The nanobody described here covers a surface of large ribosomal subunit protein bL9, from the Patescibacteria group, where loops rich in charged residues lie beside partly hydrophobic strands and stretches of helix. The structures and the changes in binding are all computational predictions, not experimental observations.

The target sequence, which may be a single domain of the protein, is MGRKTLGYTYMKVVLLKDVRDMGRAGSVLDVSDGHGLNMLIPRGLAVLATPAAIKRAEGVKQQSDEKRSVEAKLIEERLSALAETRVSILKKANEQGHLYDAVDAKEIAEEAKLPLEAIKLEKPIKELGSFDIPVAYGENFGSITISIEAE

The starting nanobody is QVQLVESGGGSVQAGGSLRLSCAASGNISSFNSVGWFRQAPGKEREGVAALNTRYHVIYYADSVKGRFTVSLDNAKNTVYLQMNSLKPEDTALYYCAATTRSSDLDLLELSRYDYWGQGTQVTVSA

Numbering is sequential along each chain and follows no antibody scheme. In the starting model, the binder's CDR2 lies along the target strand running from Val28 to Ser32, while CDR3 reaches the target loops around Asp21, Lys120 and Gly138. Each variant is built on the best design so far, initially the starting nanobody, and compared with it.

Applied together, Tyr59Trp in CDR2 and Ser111Gly and Asp114Ser in CDR3 are predicted to be highly detrimental to binding. Before mutation, Tyr59 rests against target Val28, Ser111 hydrogen-bonds to the backbone of target Gly138, and Asp114 forms a salt bridge with target Lys120. The variant cannot be placed reliably on the target. Losing the polar side-chain contacts is a plausible cause, although the bulkier tryptophan may also contribute.

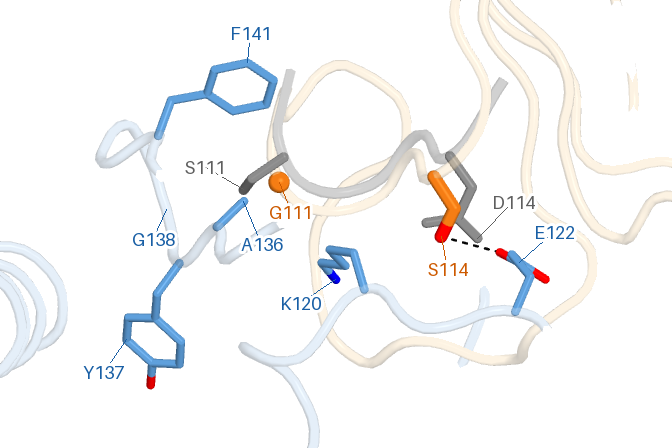
Ser111Gly and Asp114Ser near target Lys120, Tyr137 and Gly138, with old side chains in gray, new ones in orange and target residues in blue. Dashes in these pictures mark polar contacts in a single prediction; the description keeps to bonds found in a majority of the models.

The binder bearing Tyr55Asp in CDR2 falls far below the starting design in predicted binding. The tyrosine ring lies against target Asp21, Met22 and His35, and no dependable binding mode emerges with aspartate. The mutation probably both sacrifices this packing and brings a repelling charge close to target Asp21.

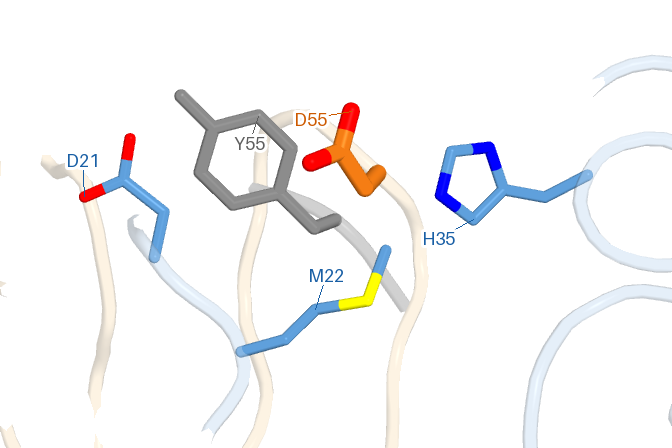
Tyr55Asp beside target Asp21, Met22 and His35.

If Glu109Asp is made in CDR3, the binder is predicted to bind far worse. Glu109 only grazes target Arg68 and Gly138, yet shortening it by one methylene group leaves the binder's position uncertain. A reduced reach toward the arginine may matter, but these light contacts do not explain so large an effect.

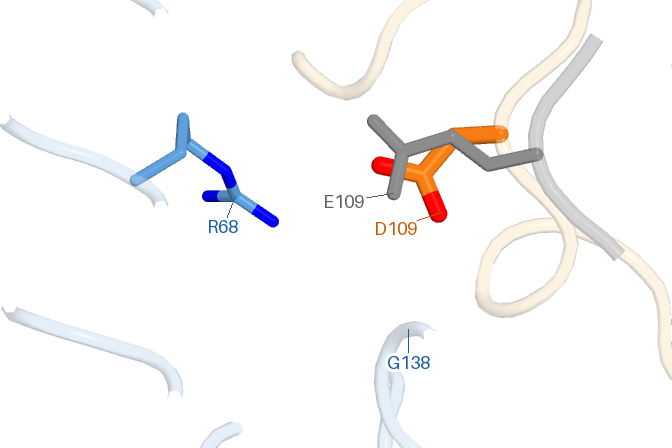
Glu109Asp with target Arg68 and Gly138.

With Glu109Asp and the adjacent Leu110Ile, the binder is expected to bind less tightly. Asp109 remains in marginal contact with target Arg68, while residue 110 exchanges packing against target Phe141 for contact with Gly138. Binder Arg101 and Asp104 also lose hydrogen bonds to target Glu117, suggesting that even conservative mutations here can disturb other parts of CDR3.

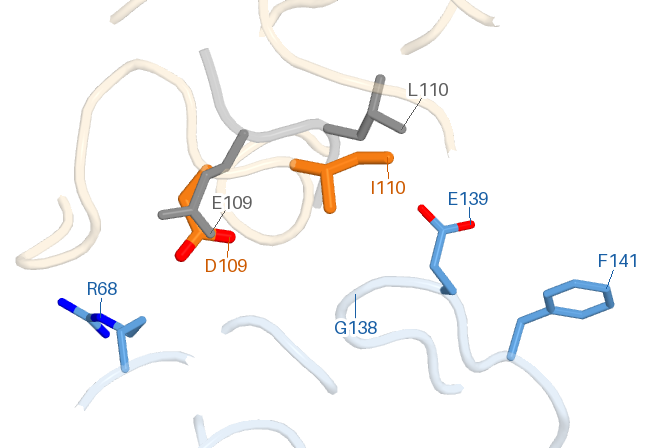
Glu109Asp and Leu110Ile near target Arg68, Gly138 and Phe141.

Next to the starting design, the Asp104Phe variant is modelled as binding worse. In CDR3, Asp104 forms a salt bridge with target Arg20 and backbone hydrogen bonds to Arg68 and Glu117, though it also sits near the like charge of that glutamate. Phenylalanine yields no well-defined complex. It removes both the attraction and the repulsion, and its ring may be too large for this polar site.

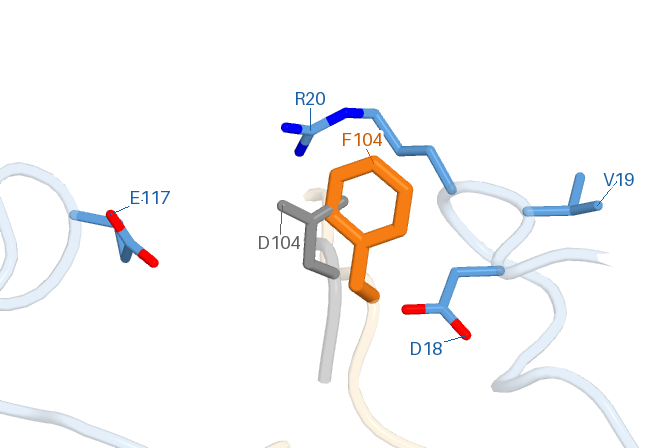
Asp104Phe among target Asp18, Val19, Arg20 and Glu117.

The combination of Tyr55His, His56Asp and Asp104Gly is predicted to benefit binding, and it becomes the best design so far. In CDR2, His55 retains packing against target Asp21 and Met22 but not His35. Residue 56 trades its contacts with target Tyr8 and Ser32 for packing and a hydrogen bond with Tyr10. In CDR3, Gly104 gives up the salt bridge to target Arg20 and bonds backbone to backbone with Asp21. Removing the charge near target Glu117 without adding bulk may help, but no single mutation can be credited.

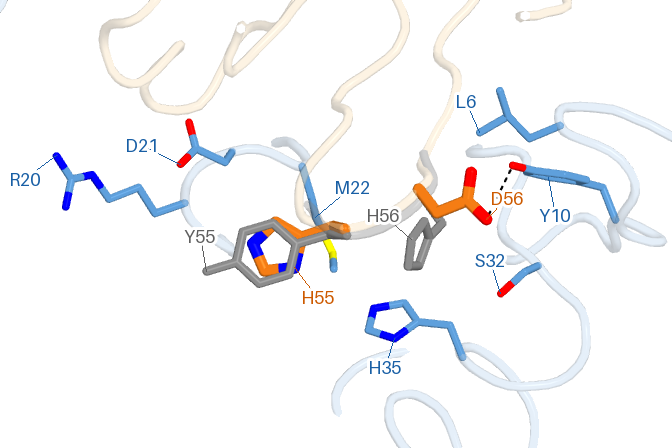
His56Asp and Tyr55His with target Tyr10, Asp21, Met22, Ser32 and His35.

The binder carrying His55Asn underperforms this new best design in the predictions. Asparagine hydrogen-bonds to the backbone of target Asp21 but loses the ring's packing against Asp21 and Met22. The binder shifts, gaining some contacts and losing others, including the hydrogen bond from its Asp56 to target Tyr10. Together with Tyr55Asp, this suggests that an aromatic ring suits position 55 better than a small polar group.

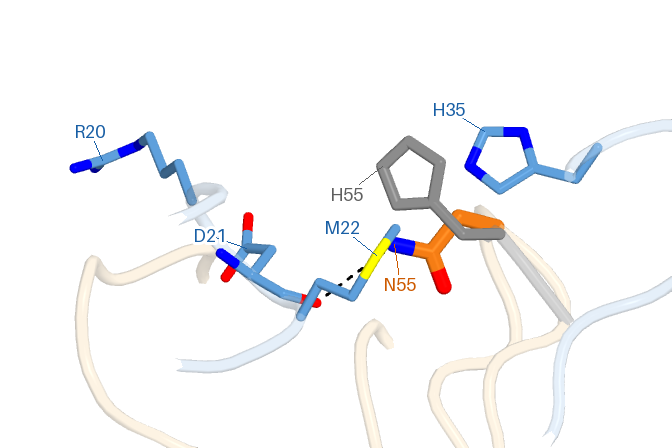
His55Asn beside target Arg20, Asp21, Met22 and His35.

If Asn52Trp is introduced in CDR2 along with Leu105Val and Ser111His in CDR3, computed binding becomes much worse. Asn52 and Ser111 hydrogen-bond to the target backbone at Asp21 and Gly138, respectively, while Leu105 lies against target Asp18, Val19, Gly23 and Arg24. The variant has no reliable placement. Large rings may not fit where small polar groups approach the backbone, though the three effects cannot be separated.

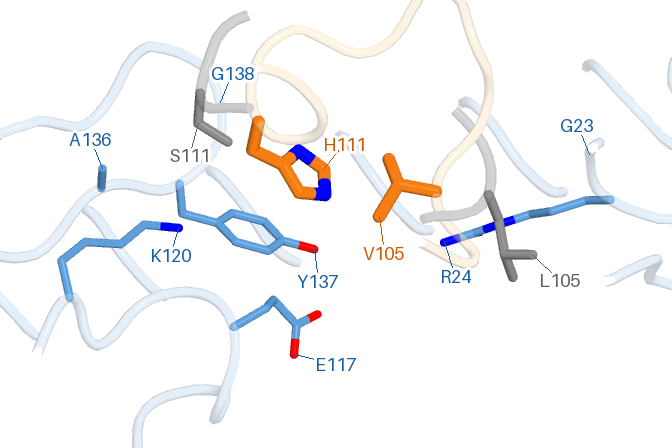
Ser111His and Leu105Val with target Gly23, Arg24, Lys120 and Gly138.

With Val57Pro in CDR2, the binder is expected to bind far less tightly. Valine occupies a hydrophobic patch formed by target Met22, Leu29 and Val31, of which proline reaches only Met22. The binder moves, and its Asn52, His55 and Asp56 all lose contacts. Proline probably fills the patch poorly and may distort the backbone beside binder Ile58, which pairs with the target strand.

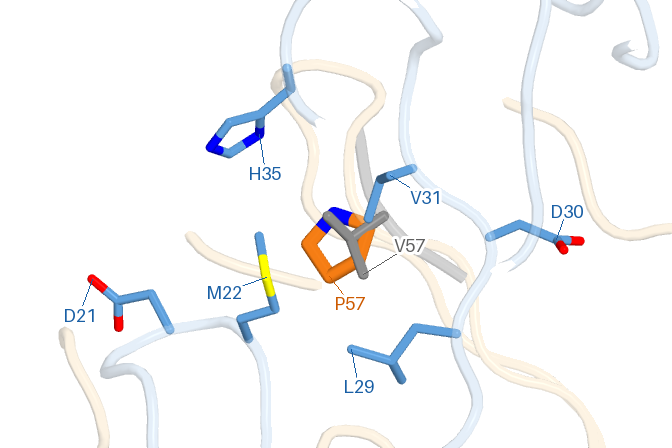
Val57Pro at target Met22, Leu29 and Val31.

Compared with the best design so far, the Leu105Gly variant is predicted to bind better, and the mutation is carried forward. Glycine gives up the leucine's packing and its backbone hydrogen bond with target Arg24, leaving only glancing contacts. Elsewhere, binder Tyr59 regains target Val28, framework Thr69 meets target Arg3, and binder Arg101 recovers its hydrogen bond to the backbone of target Glu117. A smaller, more flexible residue in CDR3 may therefore let the rest of the interface settle more favorably.

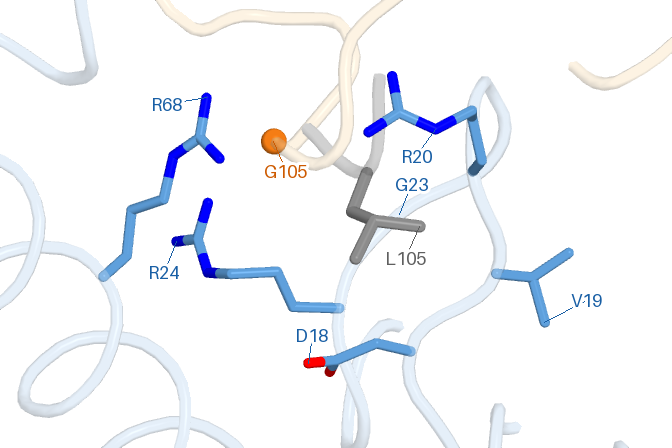
Leu105Gly near target Asp18, Val19, Gly23, Arg24 and Arg68.

Applied to this design, Thr53Ile in CDR2 with Gly104Ile and Leu110Phe in CDR3 is predicted to be strongly detrimental. Thr53 has no consistent contact, Gly104 hydrogen-bonds through its backbone to target Glu117, and Leu110 leans on target Phe141. No trustworthy complex is obtained. Crowding at position 104 would agree with the Asp104Phe result, but the other mutations may share responsibility.

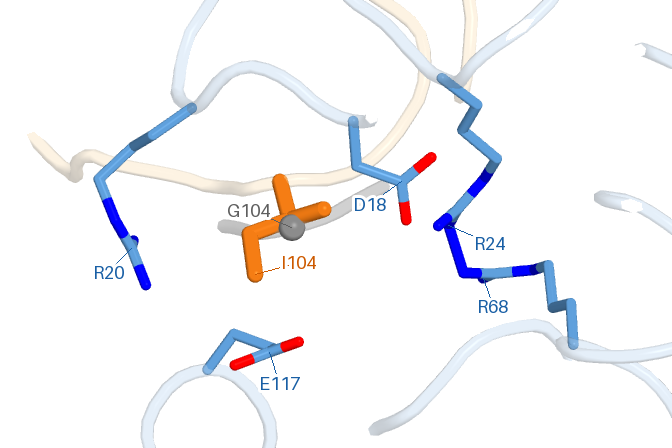
Gly104Ile among target Arg20, Arg24, Arg68 and Glu117.

The binder bearing Ser102Asp, Leu107Phe and Asp114Ser, all in CDR3, performs far worse in the model than the best design so far. Ser102 hydrogen-bonds to target Arg20 and Asp21, Leu107 brushes target Asp21 and Met22, and Asp114 pairs with target Lys120. The variant's binding mode is unresolved, perhaps because it places a carboxylate beside target Asp21 while also removing a salt bridge.

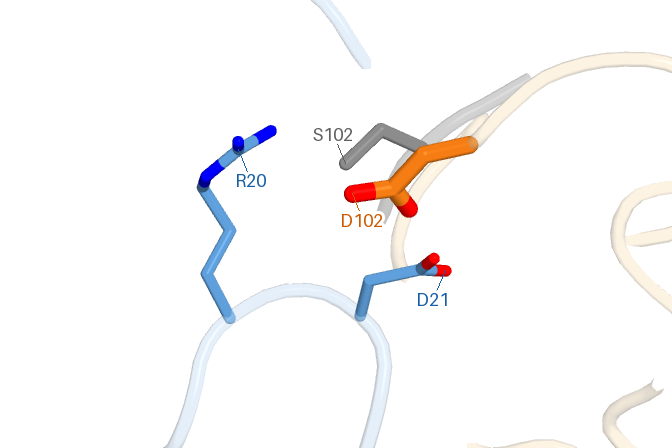
Ser102Asp with target Arg20 and Asp21.

If His55Tyr and Arg101Leu are made together, the binder is predicted to bind better, and both mutations are kept. The restored tyrosine in CDR2 extends its packing beyond target Asp21 and Met22 to His35 and Met39. In CDR3, Arg101 hydrogen-bonds to the backbone of target Glu117 but holds a positive charge near Lys120, whereas the neutral leucine nestles against target Lys120, Leu121, Glu122 and Pro134. Binder Arg54 also gains a salt bridge with target Asp21, and binder Ser102 gains backbone hydrogen bonds to target Arg20 and Leu121. Broader packing and reduced repulsion are both plausible contributors.

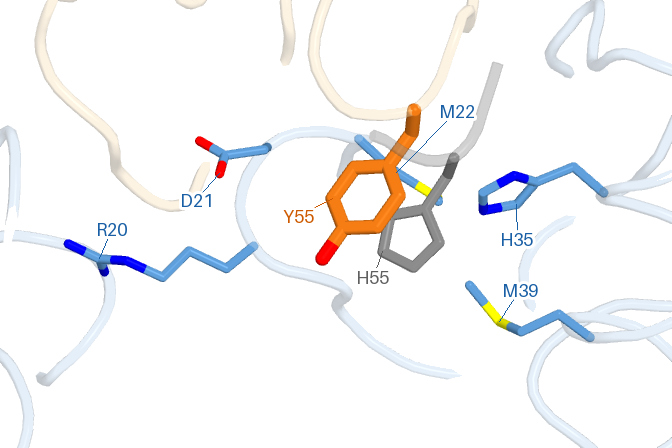
His55Tyr beside target Asp21, Met22, His35 and Met39.

With Asp56Glu and Val57Ile in CDR2, the binder is expected to bind much less tightly. Asp56 by now only skims the target around Tyr10 and Ser32, while Val57 still sits against target Met22, Leu29 and Val31. Each mutation adds just one carbon, yet the model no longer positions the binder with confidence. The hydrophobic patch may have little spare room, although Val57Ile is not tested alone.

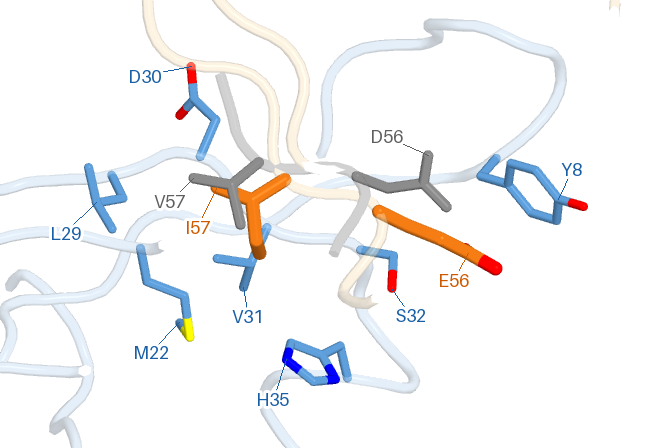
Val57Ile and Asp56Glu with target Tyr8, Met22, Leu29, Val31 and Ser32.

Set against the best design so far, the variant combining Val57Ile, Ser102Glu and Gly104Pro has far worse predicted binding. Besides altering the valine on the hydrophobic patch, it replaces the serine that bonds to target Arg20, Asp21 and Leu121 and the glycine that pairs with the backbone of target Glu117. Its placement is uncertain. Glutamate may be repelled by target Asp21, and proline both restricts the loop and lacks a backbone amide hydrogen.

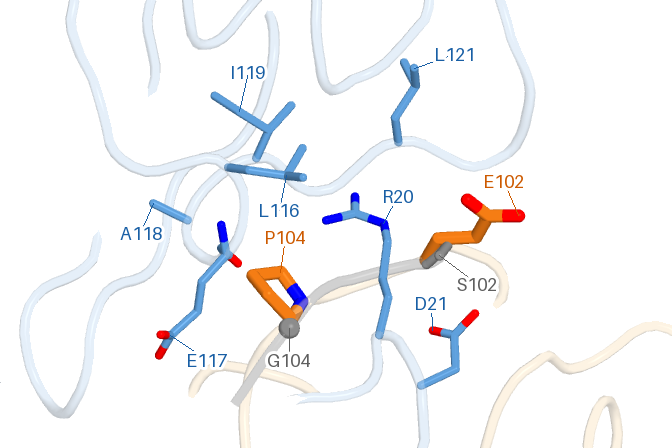
Ser102Glu and Gly104Pro, with the variant laid onto the earlier design's pose, near target Arg20, Asp21, Glu117 and Leu121.

Together, Asp56Gly, Ser102Glu and Asp106Glu are predicted to be very harmful to binding. Asp56 has little contact to lose, but Ser102 bonds to target Arg20 and Asp21, and Asp106 in CDR3 forms salt bridges with target Arg24 and Lys61 as well as a hydrogen bond to the Arg24 backbone. No convincing complex results. An acid at position 102 is again a possible cause, and a longer side chain at 106 may misplace its carboxylate.

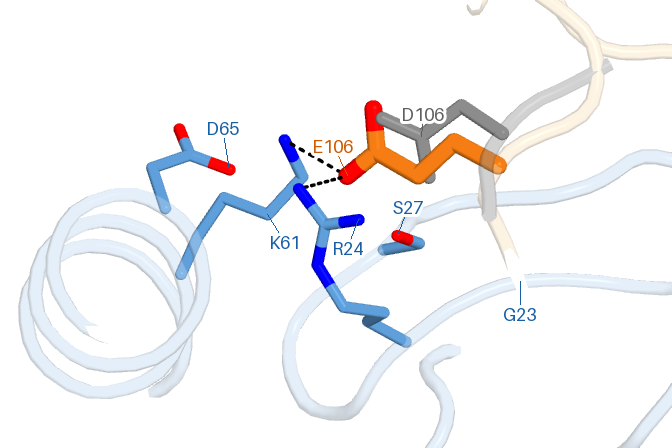
Asp106Glu among target Arg24, Lys61 and Asp65.

The binder bearing Leu51Glu in CDR2 is predicted to perform about as well as the best design so far, and the mutation is not retained. Leu51 has no persistent target contact in this design. Glutamate lightly touches target Tyr10, against which binder Asp56 regains packing and a hydrogen bond. These gains bring no clear advantage, consistent with a position at the edge of the interface.

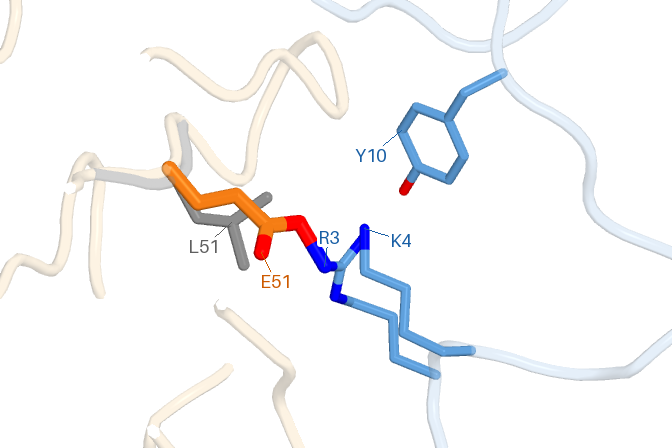
Leu51Glu near target Arg3, Lys4 and Tyr10.

The best design overall carries His56Asp, Arg101Leu, Asp104Gly and Leu105Gly, with position 55 returned to tyrosine. It is predicted to bind far better than the starting nanobody, and its interface is modelled with confidence.

Its sequence is QVQLVESGGGSVQAGGSLRLSCAASGNISSFNSVGWFRQAPGKEREGVAALNTRYDVIYYADSVKGRFTVSLDNAKNTVYLQMNSLKPEDTALYYCAATTLSSGGDLLELSRYDYWGQGTQVTVSA

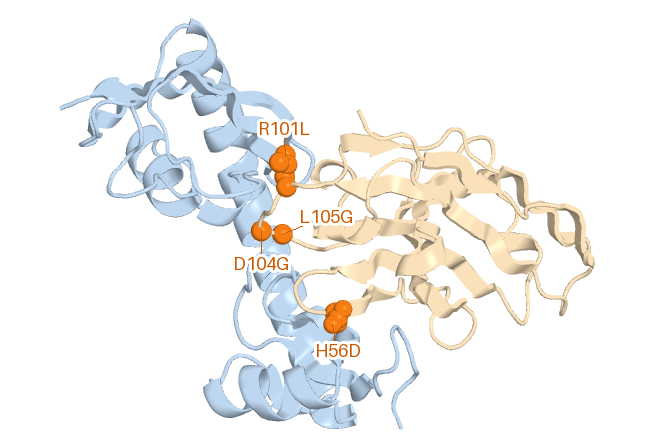
The final complex, with the target in pale blue, the binder in pale orange and the side chains that differ from the start as orange spheres.

Against this target, the predictions favor a binder that surrounds target Asp21 with hydrogen-bonding and positively charged partners, here Asn32, Asn52, Arg54, Ser102, Ser103 and Arg112. In CDR2 they favor an aromatic ring at position 55, valine at 57 for the hydrophobic patch, and backbone pairing between Ile58 and target Asp30. In CDR3 they favor small, uncharged residues at 102 and 111 and glycine at 104 and 105, with leucine at 101 beside target Lys120, although only the gain from Leu105Gly is isolated. Binder Asp106, Glu109 and Asp114 supply the acidic partners for target Arg24, Lys61, Arg68 and Lys120.

Single mutations argue against aspartate or asparagine at binder position 55, proline at 57, phenylalanine at 104 and a shorter acid at 109. Less directly, combined mutations suggest avoiding an acid at 102, added bulk at 52, 57 or 104, and the replacement of Ser111 or Asp114, all of which accompany large losses in predicted binding.